Biochemist: A tryptophan sits on a loop at this otherwise mostly helical site. What protein is it in, and what binder are we starting from?

Structural biologist: The target is a Frankia pyrophosphorylase, possibly just one domain of it. Every structure and every effect on binding here comes from computation, with nothing measured.

Biochemist: The target sequence is MARVVSTDTARDAIGRMQQIINSGLSQEIQNLEREGQLLSDPNNWDGGLAVQFRADIWPQTKTALDNAVTQLGALQQKVSQINTDIMNAGGN

And the starting minibinder is MEEEESEKSEIKKIRKELEFIRRMLRFIRRLRSKDEDGKAHALALFEAARKFFEKMAEAISDEEDDPSVPPEFKTVKKLIRAALEELEEQ

Predicted structure:
Amino acid sequence: MARVVSTDTARDAIGRMQQIINSGLSQEIQNLEREGQLLSDPNNWDGGLAVQFRADIWPQTKTALDNAVTQLGALQQKVSQINTDIMNAGGN
Amino acid sequence: MEEEESEKSEIKKIRKELEFIRRMLRFIRRLRSKDEDGKAHALALFEAARKFFEKMAEAISDEEDDPSVPPEFKTVKKLIRAALEELEEQ
Repeated sequence: MARVVSTDTARDAIGRMQQIINSGLSQEIQNLEREGQLLSDPNNWDGGLAVQFRADIWPQTKTALDNAVTQLGALQQKVSQINTDIMNAGGN
Repeated sequence: MEEEESEKSEIKKIRKELEFIRRMLRFIRRLRSKDEDGKAHALALFEAARKFFEKMAEAISDEEDDPSVPPEFKTVKKLIRAALEELEEQ
């Protein structure tokens, strides 16, 4: 039966997810933040809509980027907990 | 206590955060046609957002038949793919 393969597959998926969250997404968030900051600089883009971007849109988006990675990590921790509970069903 | 409600809450939070990012991209996309000074930065921001969503999708397992992969991951992957599809529809 595939129960053992499923456990190893989930552990591998958790490991990939954690590695991507810890290094890959951090890098992409830094890239996104750089571009958003450049667009928020009135020397690069100005006007009424540019003011709306740097005053409202971008600060909320930067927070959303950080929160999305945090919530993805929380979901990954729930997957890790489910795997642990399955393994602990052995009576320990 | 119900563990299911906690998982539903986290999916709701991720959905909301992705919606904020998508709203920003729609805002910038519309500006691109009307503001030459912002066009290069809007394109760079779209590329950075696309790479971010691709990296998030890569973080989610491709093992669709794996019963150890919770349905929450599939829901999140669908949300990310919807965002990627929206970026391609320009």

Does the binder's E63L variant show enhanced affinity over that starting baseline?

Structural biologist: Yes, predicted affinity is enhanced. Binder E63, in a loop, has no lasting contact, whereas leucine rests against target A13 and I14. Binder I14 and I60 also reach target L72 and M17. A nonpolar side chain probably suits this greasy patch better than a charge. E63L enters the baseline.

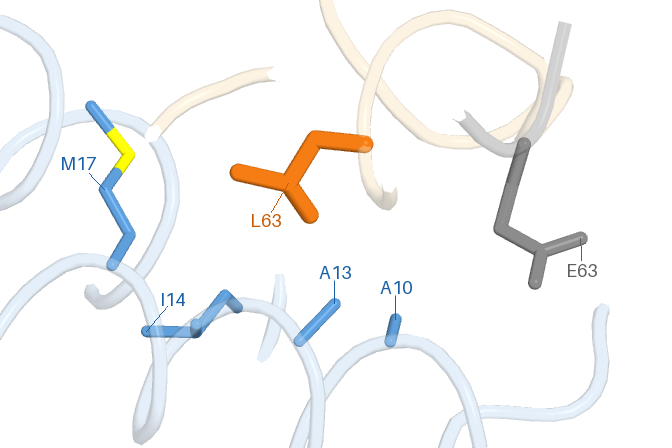
E63L near target A10, A13, I14 and M17, with the old binder laid onto the new pose, the old side chain gray, the new one orange and target residues blue. In every panel, a dashed line is a polar contact in that particular model; a bond that most other predictions lack is treated as absent in the text.

Biochemist: Before I order A59V, does it hurt binding?

Structural biologist: Yes, predicted binding suffers. In the binder's second helix, A59 touches target I20, and valine adds target I21. Contacts shift elsewhere, with binder K55 losing target I20 and binder F52 losing target V69. The branched side chain may be too bulky for a close fit. Alanine stays.

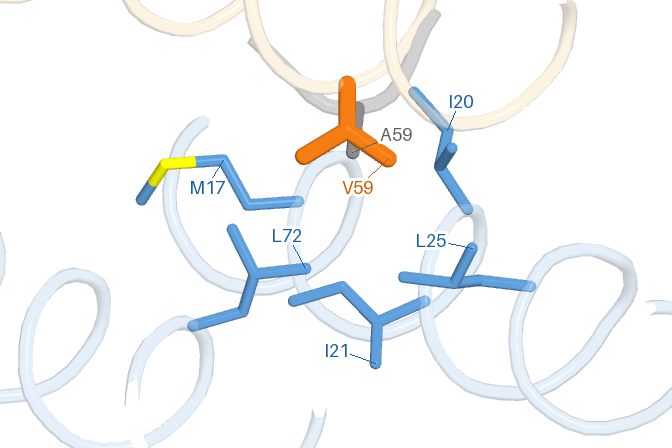
A59V with target M17, I20, I21, L25 and L72.

Biochemist: Claim: the D62Y variant binds better than the baseline. Agree or disagree?

Structural biologist: Disagree; it is predicted to be about equal. The binder's loop aspartate touches target A13 and forms a salt bridge with target R16. Tyrosine lies against both and reaches target I20, perhaps making up for the lost charge pair. We keep D62.

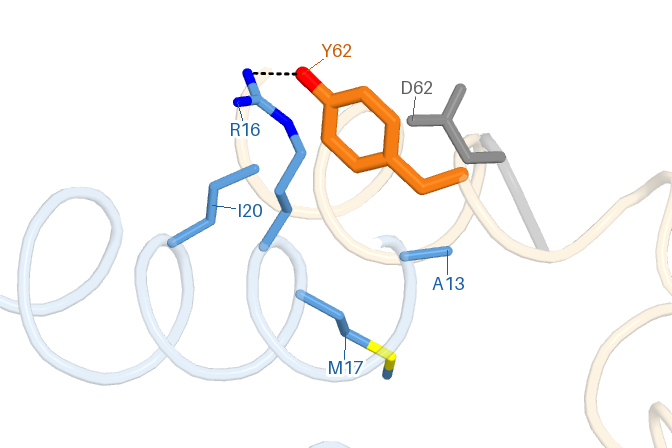
D62Y beside target A13, R16, M17 and I20.

Biochemist: What do I28Q, K51H and K55H together do to affinity?

Structural biologist: They sharply reduce it in the prediction, and no reliable bound arrangement emerges. In the baseline, binder I28 meets target F53, binder K51 grazes target E28, and binder K55 stretches along target I20, G24, L25 and E28. A polar glutamine beside the aromatic ring could be costly, but the three swaps cannot be separated. All are dropped.

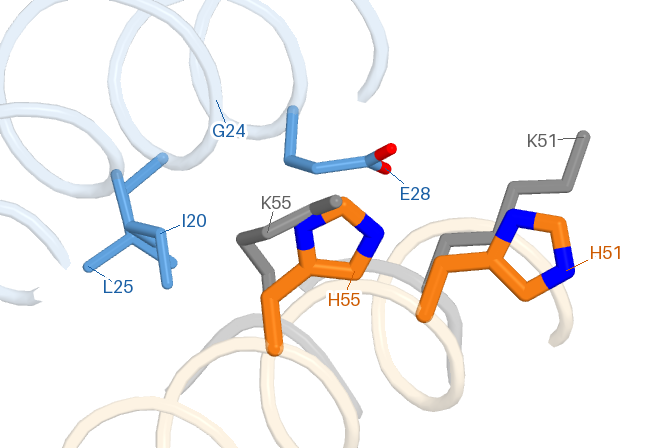
K55H and K51H with target I20, G24, L25 and E28.

Biochemist: Does L45Y weaken or strengthen the grip?

Structural biologist: It greatly weakens the predicted grip, leaving no trustworthy model of the complex. Binder L45, in the second helix, nestles among target L32, E35 and F53. I infer that this space cannot take a large, rigid ring with a hydroxyl. Leucine remains.

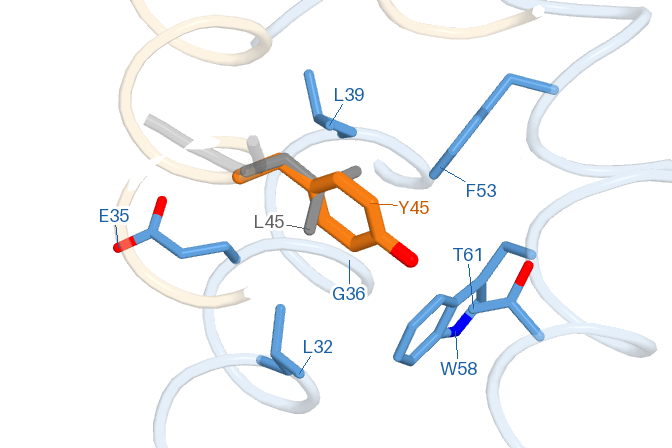
L45Y among target L32, E35, G36, L39, F53, W58 and T61.

Biochemist: Does the variant with F27Y, D35L and K51H show enhanced affinity?

Structural biologist: No, computed affinity is much diminished. Binder F27 lies against target L49, Q52, F53 and I57, but here tyrosine holds no stable contact. Binder L35 still touches target W45, the loop tryptophan, without the aspartate's hydrogen bond. Binder H51 only skims target E28, as lysine does. Polar links to target N67 and K78 also vanish, suggesting a wider disturbance that I cannot pin on one swap. The baseline stands.

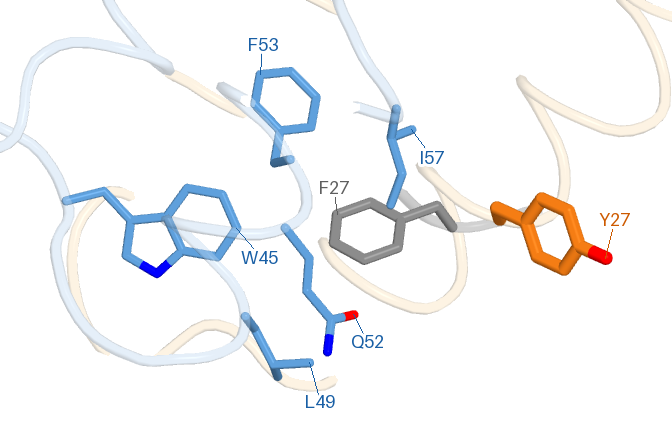
F27Y with target W45, L49, Q52, F53 and I57.

Biochemist: Before E17L, M24F and H41T go on the order sheet, do they hurt binding?

Structural biologist: Yes, predicted binding suffers badly, and the binder's placement becomes uncertain. In the baseline, binder E17 hydrogen-bonds to target N67, binder H41 to the backbone of target N44, and binder M24 fits against target F53, I57 and T61. Changing both polar partners while stiffening a central side chain may be too much at once. None is kept.

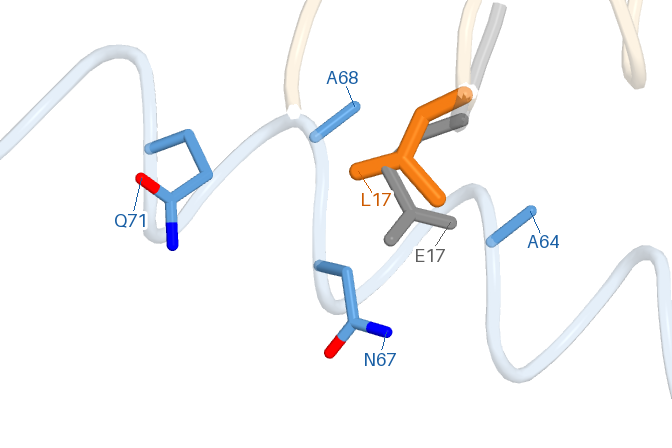
E17L near target A64, N67, A68 and Q71.

Biochemist: Claim: G38L, K55L and E64P together make a better binder. Agree or disagree?

Structural biologist: Agree, it is predicted to bind better. Binder L38 leans on target W45, which glycine hardly reaches. Binder L55 keeps lysine's contacts with target I20, G24 and L25 but lets go of E28. In the loop, binder P64 meets target A10, where glutamate has no regular partner. Added nonpolar contact plausibly outweighs the loss of binder D35's hydrogen bond to W45, though no single swap can claim the gain. All three join the baseline.

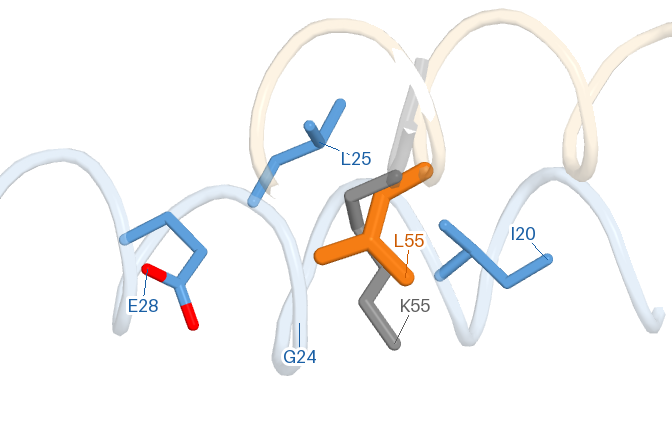
K55L against target I20, G24, L25 and E28.

Biochemist: What does D62G do to affinity?

Structural biologist: It leaves predicted affinity essentially alone. The salt bridge to target R16 goes, and glycine merely brushes target A13. With tyrosine also neutral here, that charge pair seems to contribute little. D62 stays.

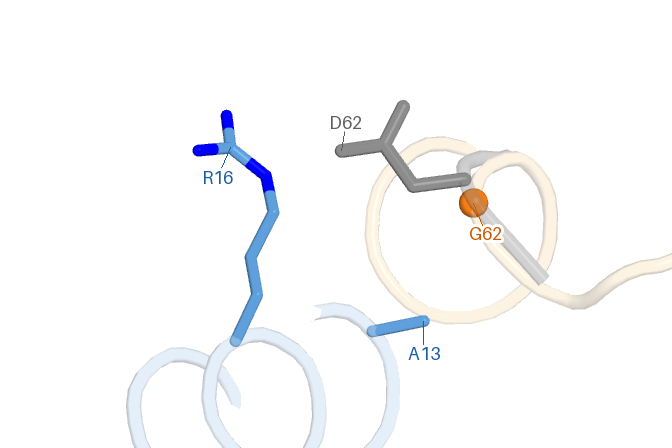
D62G beside target A13 and R16.

Biochemist: Do M24F, A48H and A59V weaken or strengthen the grip?

Structural biologist: They weaken it, by prediction. Binder F24 keeps methionine's partners and adds target W58. Binder H48 keeps alanine's contact with target L32 and hydrogen-bonds to target E28 and N31, while binder V59 again reaches target I21. However, binder L45 loses target L32 and L39, so extra bulk may be prying the surfaces apart. A59V is unfavorable alone and is a suspect, but the other two remain unjudged. We keep the baseline.

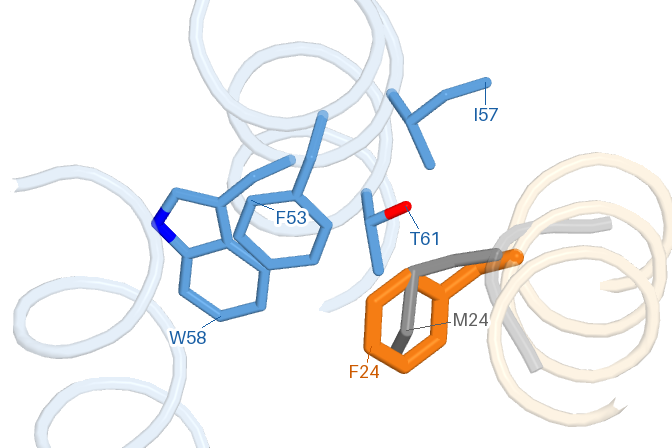
M24F among target F53, I57, W58 and T61.

Biochemist: Does the variant with A44M, L45V and F73Y show enhanced affinity?

Structural biologist: No, predicted affinity is comparable. Binder M44 touches target E35, as alanine does. Binder V45 retains only E35, giving up target L32, L39, F53 and W58. In the third helix, binder Y73 holds target L75 and V79 but loses M17. The contacts do not explain why these losses cost so little. Position 45 seems to tolerate shrinking better than enlarging, at least in this company. Nothing carries forward.

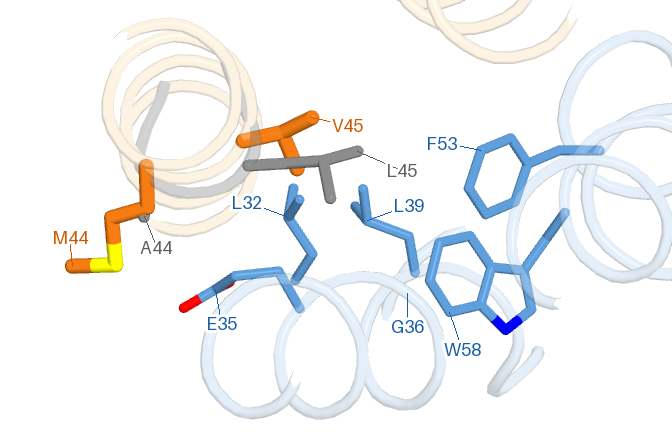
L45V and A44M with target L32, E35, G36, L39, F53 and W58.

Biochemist: Before I order F27Y on its own, does it hurt binding?

Structural biologist: No, it is essentially neutral in the prediction. Tyrosine preserves phenylalanine's contacts with target L49, Q52, F53 and I57 and adds a hydrogen bond to the backbone of L49. The earlier drop may therefore reflect its companion swaps or the older baseline. F27 is retained.

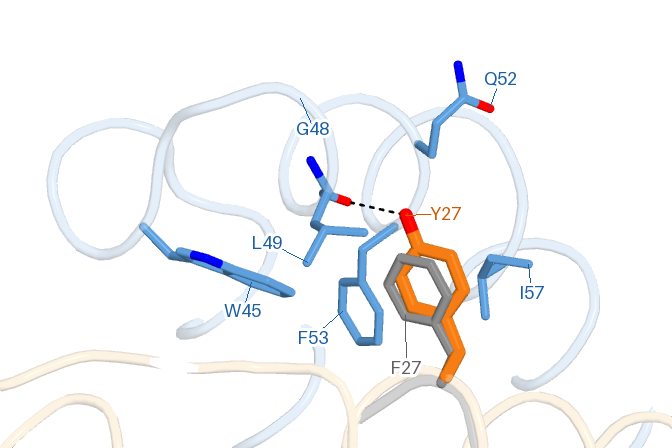
F27Y near target W45, G48, L49, Q52, F53 and I57.

Biochemist: Claim: V69I makes a better binder. Agree or disagree?

Structural biologist: Disagree; predicted binding is about equal. Either side chain in this binder loop only grazes target V79, so the extra carbon probably has little to bury. Valine stays.

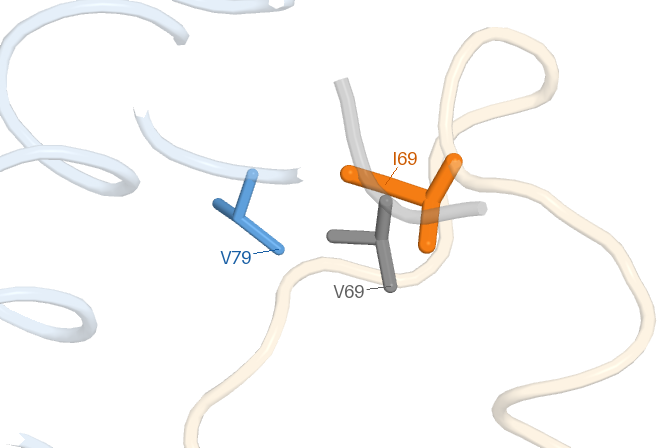
V69I beside target V79.

Biochemist: What do K51R, L55V and F73Y do to affinity?

Structural biologist: They leave computed affinity about where it is. Binder R51 turns lysine's contact with target E28 into a salt bridge. The shorter binder V55 keeps target G24 and L25 but loses I20, and binder Y73 preserves contact with target M17, L75 and V79. Small gains and losses may cancel. The baseline is unchanged.

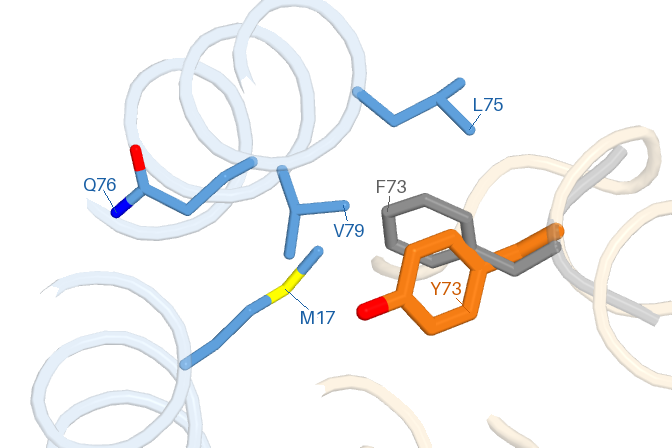
F73Y with target M17, L75, Q76 and V79.

Biochemist: Do E10R, F20I and A48H weaken or strengthen the grip?

Structural biologist: They strengthen the predicted grip. Binder R10 trades glutamate's salt bridge with target K78 for contact with target Q71 and L75. That brings two positive charges close, but binder E7 now pairs with K78, which may compensate. Binder I20 touches target Q60 and A64, as phenylalanine does. Binder H48 keeps target L32, reaches N31 and hydrogen-bonds to E28. Since A48H also appears in a weaker variant, credit belongs to the combination, and all three enter the baseline.

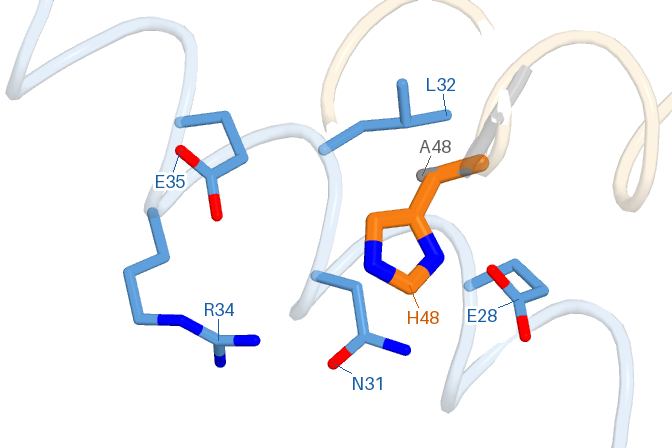
A48H among target E28, N31, L32, R34 and E35.

Biochemist: Does the variant with I21L, A49T and D62Y show enhanced affinity?

Structural biologist: No, it is predicted to be comparable. Binder L21 meets target A64 and L65 just as isoleucine does, and binder T49, like alanine, scarcely reaches target L32. Binder Y62 again exchanges the salt bridge for contact with target A13, R16 and I20. These look like even trades, and none is adopted.

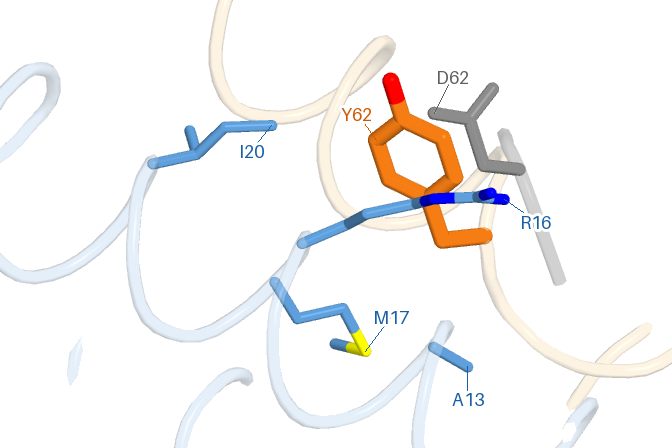
D62Y with target A13, R16, M17 and I20.

Biochemist: Before E17D, F27L and A49L go on the order sheet, do they hurt binding?

Structural biologist: Yes, modelled binding suffers. The shorter binder D17 keeps target A64 but loses A68 and N67, including the hydrogen bond. Binder L27 touches the same residues as phenylalanine with a smaller surface, and binder L49 makes fuller contact with target L32 than alanine. Lost reach at position 17 is a plausible cause, though it is not isolated. We drop all three.

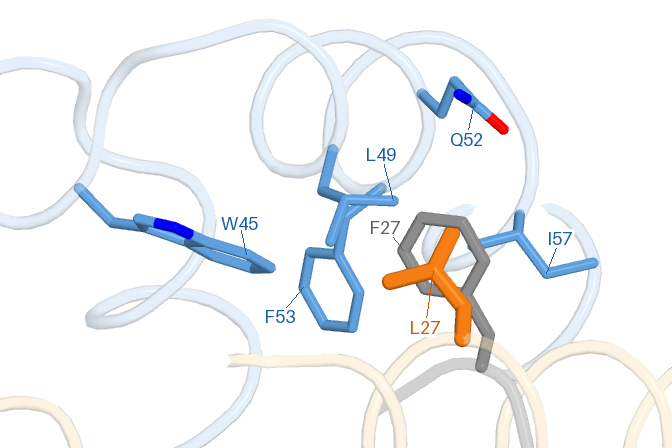
F27L near target W45, L49, Q52, F53 and I57.

Biochemist: Claim: A49T alone makes a better binder. Agree or disagree?

Structural biologist: Disagree; the prediction puts it about equal. Threonine, like alanine, makes only glancing contact with target L32, so it probably adds little to the interface. Alanine stays.

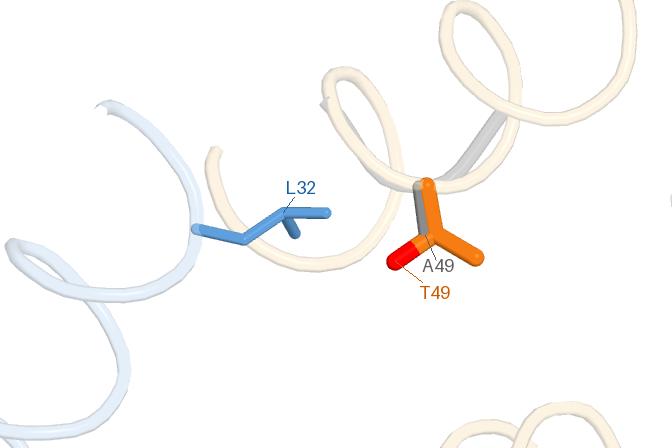
A49T beside target L32.

Biochemist: Which design comes out best overall?

Structural biologist: The one carrying E10R, F20I, G38L, A48H, K55L, E63L and E64P. It is predicted to bind far better than the start, with a confidently modelled interface.

Its sequence is MEEEESEKSRIKKIRKELEIIRRMLRFIRRLRSKDEDLKAHALALFEHARKFFELMAEAISDLPDDPSVPPEFKTVKKLIRAALEELEEQ

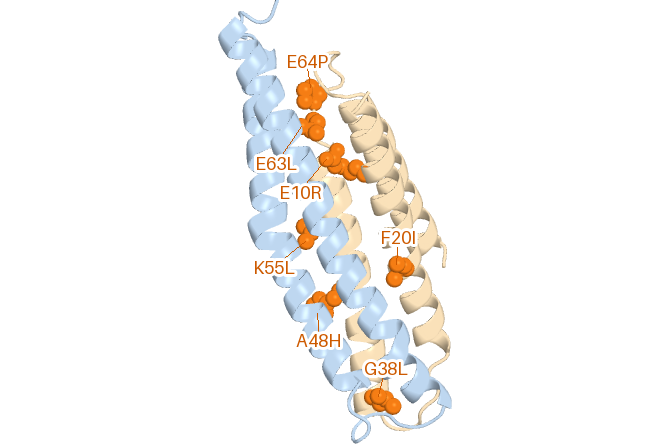
The whole final complex, with the target pale blue, the binder pale orange and side chains that differ from the start as orange spheres.

Biochemist: So what does this target want from a binder?

Structural biologist: The predictions favor a broad nonpolar face. Binder M24, F27, I28 and L45 gather around target F53, while binder F52, L55 and M56 cover target L25. Position 27 accepts either phenylalanine or tyrosine. At the ends of the site, the models favor binder L38 against target W45, and binder L63 and P64 against target A13 and A10. Of these, only leucine at 63 shows a predicted gain by itself.

Polar side chains border that face in the best design: binder E17 reaches target N67, H41 meets target E35, H48 meets target E28, and E7 pairs with target K78. Binder positions 62 and 69 look permissive, and an extra salt bridge or hydrogen bond does not guarantee better predicted binding.

The predictions favor keeping binder position 59 small and avoiding tyrosine at 45. They also counsel caution with changes to binder E17, M24 and I28, or histidine at 51 and 55, although that evidence comes only from combined swaps.